The target is LYR motif containing 4, from Hippocampus.

Target sequence: MMAAPSRAQVISLYKMLLRESYNFPSYNYRTYAVRRVRDAFRVNKDVADPNTVERLVLEGRQSLALIQRQVVVGSMFQAQKTAVE

Starting binder sequence: SNVVENMTPEERRIRKRILRNMIRFVKADLAYLIAKLLKVKKQLEEGDDGDDGDEEAKDKKDFIEWLKEMIKQEIEFIELLEKELEALEAADQ

Backbone model:
């Protein structure tokens, strides 16, 4: 049985999401990702229900994984274009 | 390129293994992105039942376009990786 996410864990997730979003090399991807992270945090900042908070944290962690993967893939793609060209 | 022609057989074997792993990784990510795109498109089509107005629909349309760009780039990336892999396989003959 897992403990409910703490306020510190929520803030840490938000900070990690922002940090990873700023790593996008593309302006359009970076701008969109940063906007989505800020908007999601603002909309959900007052949610108190523990079950809802747990779901949102899970979704945020899935989003973090997506962003991290896309930053890596984008970097690998750019390197491959340079090596082949 | 001269890089492929100058590789030892062992260096080519290692690069081929790396390329195969990269292709598997990107293909798995591509499948995830396509599934996500289809889900969001369905939500947009069904979301006309909601009262959230144009702001939610606009957010979904923006996300759809972002996903489409990522998918297009991953397809191009896979093609480049497969081209290099084919060149290395040919060099081993």

All structures and binding effects described here come from computational prediction, not from laboratory measurement.

## Step 1: F77I

The first swap, F77I, replaces a binder ring in helix 3 that rests against the target's V73, M76, F77 and Q80. With F77I, the binder is predicted to bind less avidly, and the starting design remains the template, the design on which the next swap is made. The variant cannot be placed reliably, but isoleucine's branch near the backbone may fit this patch poorly.

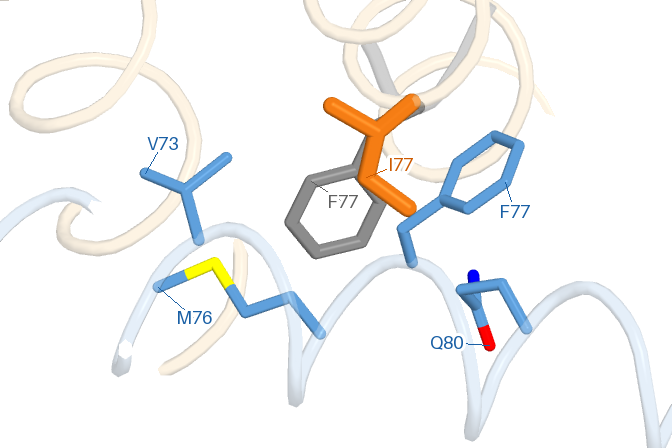
F77I beside target V73, M76, F77 and Q80, with the old side chain gray, the new one orange and target residues blue. Only one of the repeated predictions is pictured each time, with dashes for its possible hydrogen bonds; the text counts only contacts that most of the models share.

## Step 2: Y32Q

Y32Q alters a binder tyrosine in helix 2 that only grazes target L66. If it is introduced, the target is expected to find the binder an essentially unchanged partner, and the template stays. The glutamine lies against target R69 and hydrogen-bonds to it. Gains and losses elsewhere, including a broken salt bridge between binder D59 and target R35, may cancel out.

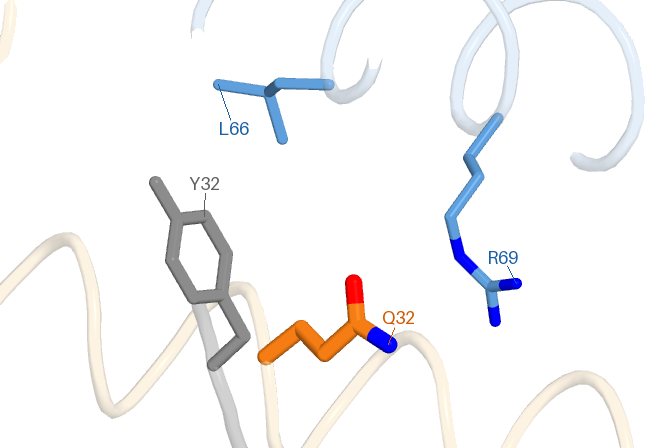
Y32Q with target L66 and R69.

## Step 3: F77D

F77D puts an acid in place of the binder ring that meets target V73, M76, F77 and Q80. Against the template, this variant loses heavily on predicted affinity and is set aside. No dependable pose emerges. Burying a charge on this largely nonpolar surface would probably be costly.

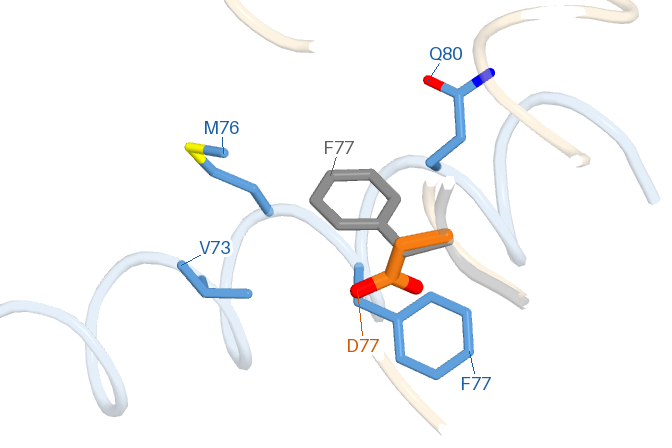
F77D laid onto the earlier design's pose, with target V73, M76, F77 and Q80.

## Step 4: E69S

E69S shortens a binder glutamate in helix 3 that leans on target Y29. Where this swap is made, predicted affinity climbs, and the variant becomes the template. Serine keeps the contact and adds two hydrogen bonds to Y29, one involving backbone. A small hydroxyl side chain seems to suit this tyrosine, although contacts also shift elsewhere, with binder F63 moving from target Y32 to R36.

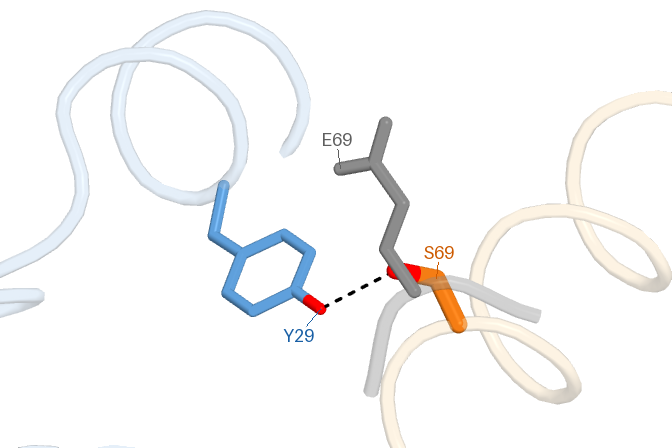
E69S with target Y29.

## Step 5: Q73W

Q73W enlarges a binder glutamine that touches target F77. The computed outcome for engagement of the target is a loss, so the template stands. Tryptophan reaches both V73 and F77 of the target, but binder E76 loses its own contact with F77. The bulky ring may be crowding out its neighbour.

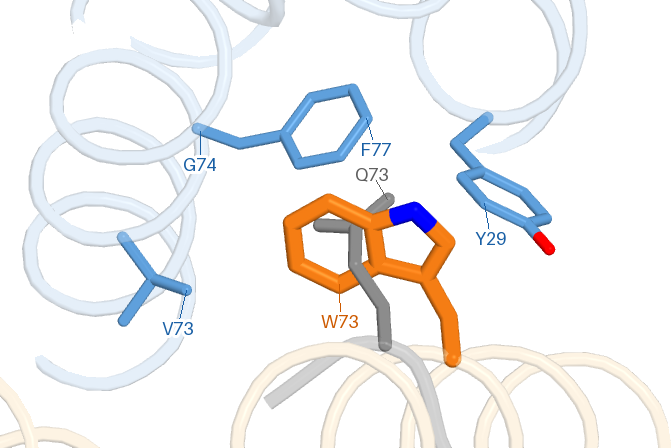
Q73W with target Y29, V73, G74 and F77.

## Step 6: R15L+E74R

R15L+E74R changes two binder residues: R15, which hydrogen-bonds to target Q80, and E74, which sits against target V73. Once both are swapped, binding is expected to decrease sharply, and neither is kept. The complex is too uncertain to interpret. Leucine cannot supply the side-chain hydrogen bond, and arginine reverses a charge near target R69, but this step cannot separate their effects.

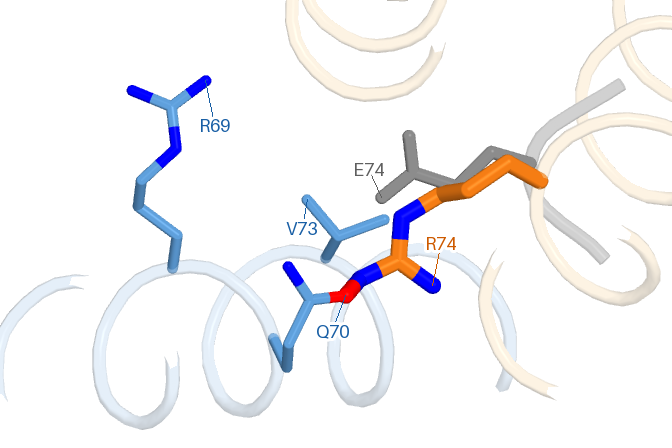
The E74R swap with target R69, Q70 and V73.

## Step 7: Y32Q+D62E

In the present template, binder Y32 contacts target L66 and R69, while binder D62 only brushes target Y32. With Y32Q+D62E, the binder is predicted to bind more avidly, and both swaps are carried forward. Binder Q32 hydrogen-bonds to target R69, while E62 lies along target Y32 and forms a salt bridge with R35. Glutamate's extra methylene plausibly supplies the reach. Y32Q alone made little difference on an earlier template, but D62E is not tested alone, so the credit belongs to the pair.

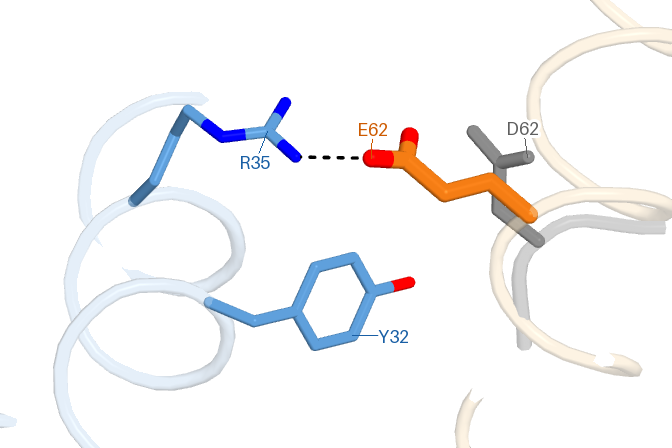
The D62E swap with target Y32 and R35.

## Step 8: R15L

R15L is now made by itself, replacing the binder arginine that hydrogen-bonds to target Q80. If it is introduced, the target is predicted to find the binder a much looser partner, and R15 stays. The model settles on no clear arrangement. This swap could suffice to explain step 6, which leaves the effect of E74R unknown. The long polar side chain appears important for holding Q80.

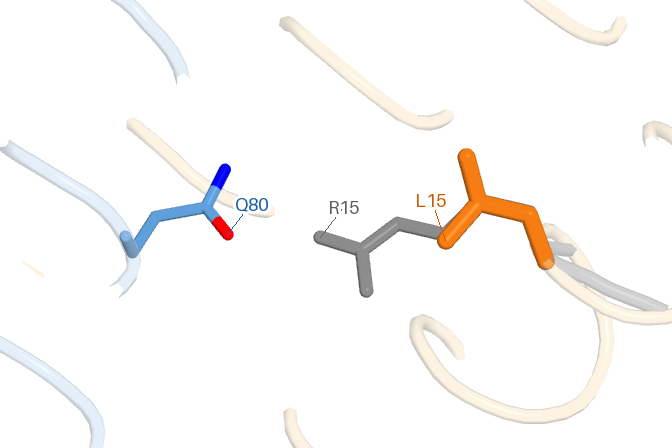
R15L laid onto the earlier design's pose, with target Q80.

## Step 9: F77L

F77L returns to the binder ring that covers target V73, M76, F77 and Q80. Against the template, the variant wins on predicted affinity and takes its place. Leucine gives up V73 but keeps the other three contacts. Nearby, binder E76 gains a salt bridge with target K81, and binder L80 meets target Q80. Leucine is nonpolar, unlike aspartate, and branches farther out than isoleucine, which may let the helix settle more snugly.

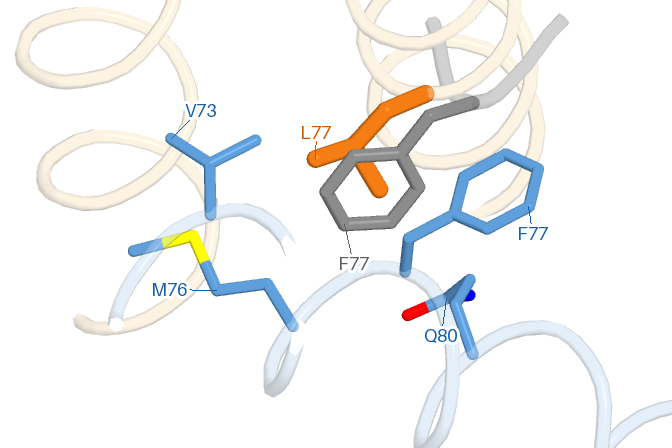
F77L with target V73, M76, F77 and Q80.

## Step 10: D29T

D29T replaces a binder aspartate in helix 2 that forms a salt bridge with target R69 and a hydrogen bond with Q70. Where it is made, modelled affinity rises, and the swap joins the template. Threonine hydrogen-bonds to R69 and touches target V73, while binder E74 takes over the bond to Q70. Binder W66 and Q73 also gain contacts with target A33 and Y29, respectively. A hydroxyl paired with a methyl group seems to suit this mixed surface better than a charge.

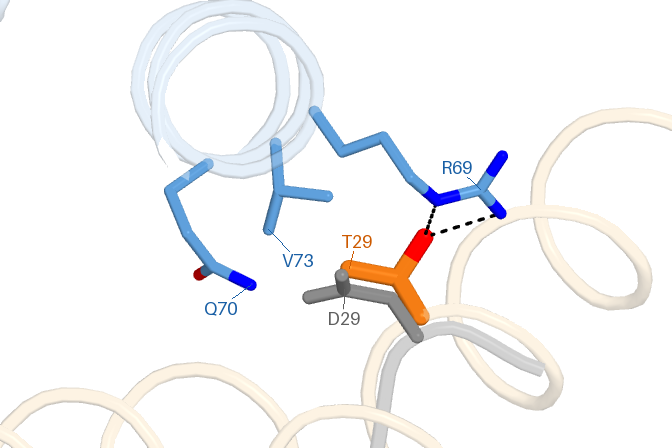
D29T with target R69, Q70 and V73.

## Step 11: M70F

M70F exchanges a binder methionine lying against target Y29 and Q70 for an aromatic residue. The predicted outcome is a large loss, and methionine is retained. Phenylalanine keeps both contacts and adds target F24, but binder Q73 parts from Y29. The contacts hardly explain so large a drop, though a rigid ring may fit less well than a flexible chain.

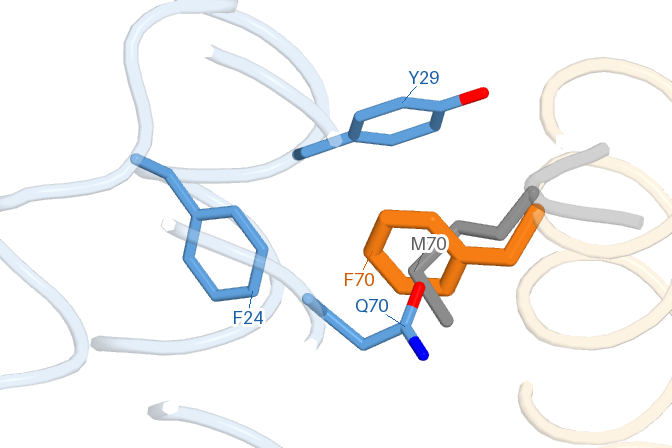
M70F with target F24, Y29 and Q70.

## Step 12: D48G

D48G falls in a binder loop with no persistent contact with the target. Once it is made, binding is expected to stay about level, and the template is unchanged. Glycine makes no lasting contact either, consistent with a position outside the interface.

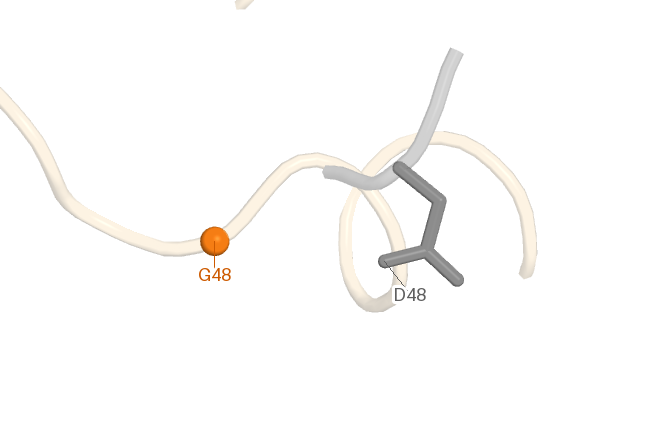
D48G with the old binder laid onto the new pose and no target residue near enough to draw.

## Step 13: E76L

E76L replaces the binder glutamate that touches target F77 and pairs with K81. With this swap, the binder is expected to bind far less avidly, so the variant is dropped. Leucine still meets F77 but cannot form the salt bridge, a likely cause of the decline. Binder L80 also leaves target K81, and binder Q32 loses its bond to target R69.

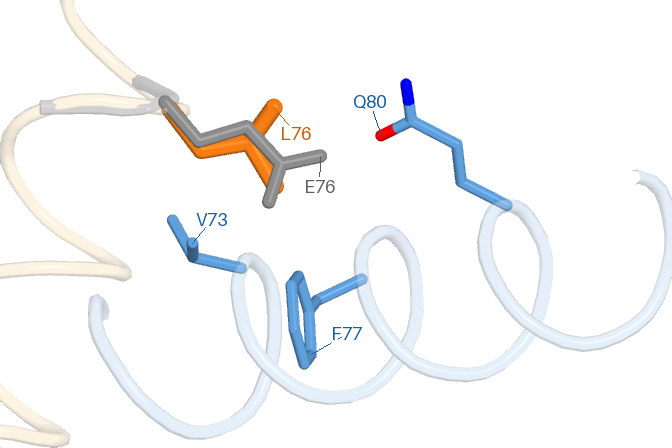
E76L with the old binder laid onto the new pose, beside target V73, F77 and Q80.

## Step 14: F63K

F63K changes a binder residue that rests on target Y32 and R36 and shares a backbone hydrogen bond with Y32. If lysine is placed here, the target is predicted to find the binder a much looser partner, and the template holds. Those contacts vanish, and the new positive charge lies close to R36, probably repelling it. Binder W66 also loses target F24 and A33, suggesting that the disturbance spreads.

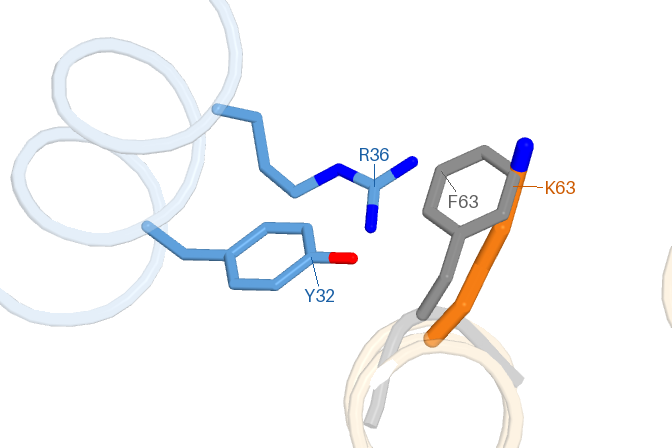
F63K with target Y32 and R36.

## Step 15: L77W

L77W enlarges the binder leucine that contacts target M76, F77 and Q80. Against the template, the variant loses badly on computed affinity and is not adopted. Tryptophan retains target F77 but trades M76 and Q80 for V73 and G74, while binder Q73 loses target F77. The double ring appears too large for the space that leucine or phenylalanine occupies.

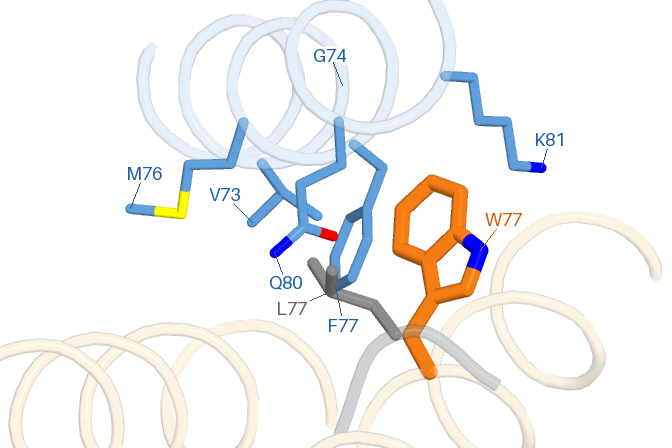
L77W with target V73, G74, M76, F77, Q80 and K81.

## Step 16: E84D

E84D shortens the binder glutamate that hydrogen-bonds to target Q80. Where it is made, predicted affinity falls steeply, and E84 is kept. The binder's placement becomes uncertain, so new contacts cannot be read. Because the charge is conserved, insufficient reach or aspartate's weaker preference for helices may be responsible.

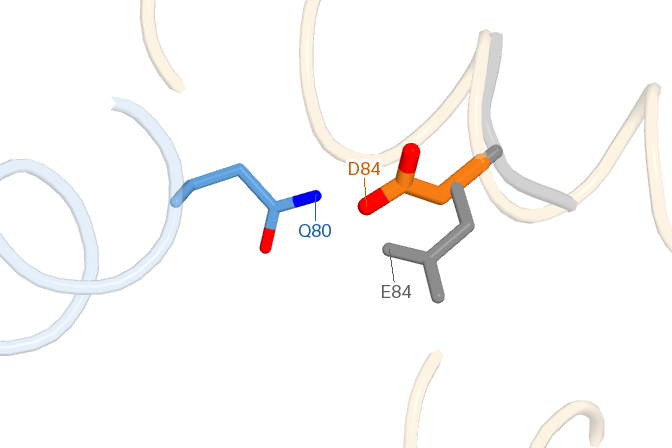
E84D laid onto the earlier design's pose, with target Q80.

## Step 17: E76H

E76H revisits the binder glutamate that meets target F77 and forms a salt bridge with K81. The modelled outcome is a loss, milder than with leucine, and the template stays. Histidine keeps the F77 contact, but both the salt bridge and binder L80's contact with K81 disappear. The two swaps at this position suggest that touching F77 is not enough without the negative charge.

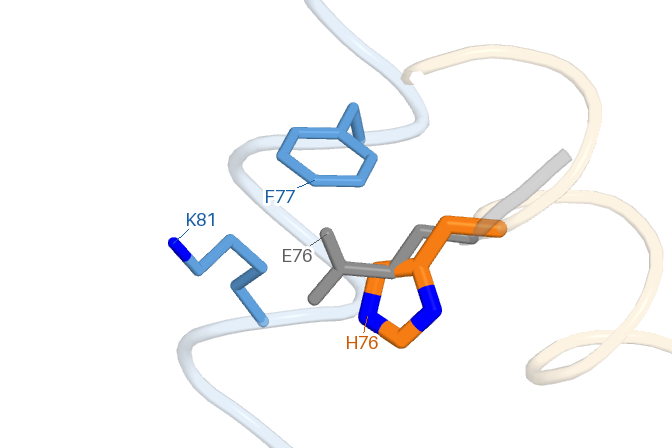
E76H with target F77 and K81.

## The resulting design

The best design is the template from step 10, carrying D29T+Y32Q+D62E+E69S+F77L. It is predicted to bind far better than the starting binder, with a confidently modelled interface.

Final sequence: SNVVENMTPEERRIRKRILRNMIRFVKATLAQLIAKLLKVKKQLEEGDDGDDGDEEAKDKKEFIEWLKSMIKQEIELIELLEKELEALEAADQ

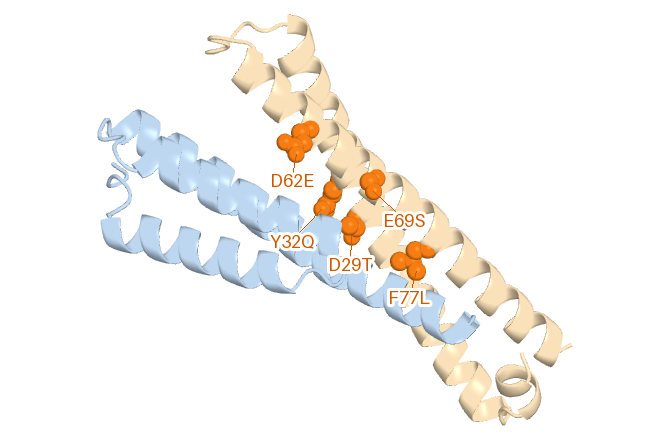
The final complex, with the target pale blue, the binder pale orange and side chains that differ from the start as orange spheres.

## What the target wants

The predictions favor a binder whose helices 2 and 3 place well-fitted nonpolar side chains among polar partners of the right length. Binder F63, W66 and M70 cover the target's aromatic region around F24, Y29 and Y32, with a small hydroxyl at binder position 69 bonding to Y29. Leucine is the preferred residue tested at binder position 77, facing target M76, F77 and Q80.

Around these, the predictions favor binder R15 and E84 for hydrogen bonds to target Q80, and an acid at binder position 76 for target K81. Target R69 is served by neutral polar residues, binder T29 and Q32, the latter favored together with E62, which reaches target R35.

The predictions disfavor larger aromatics at binder positions 70, 73 and 77, isoleucine or aspartate at 77, and a positive charge at 63 beside target R36. They also weigh against leucine at 15, shortening E84 and removing the charge at 76.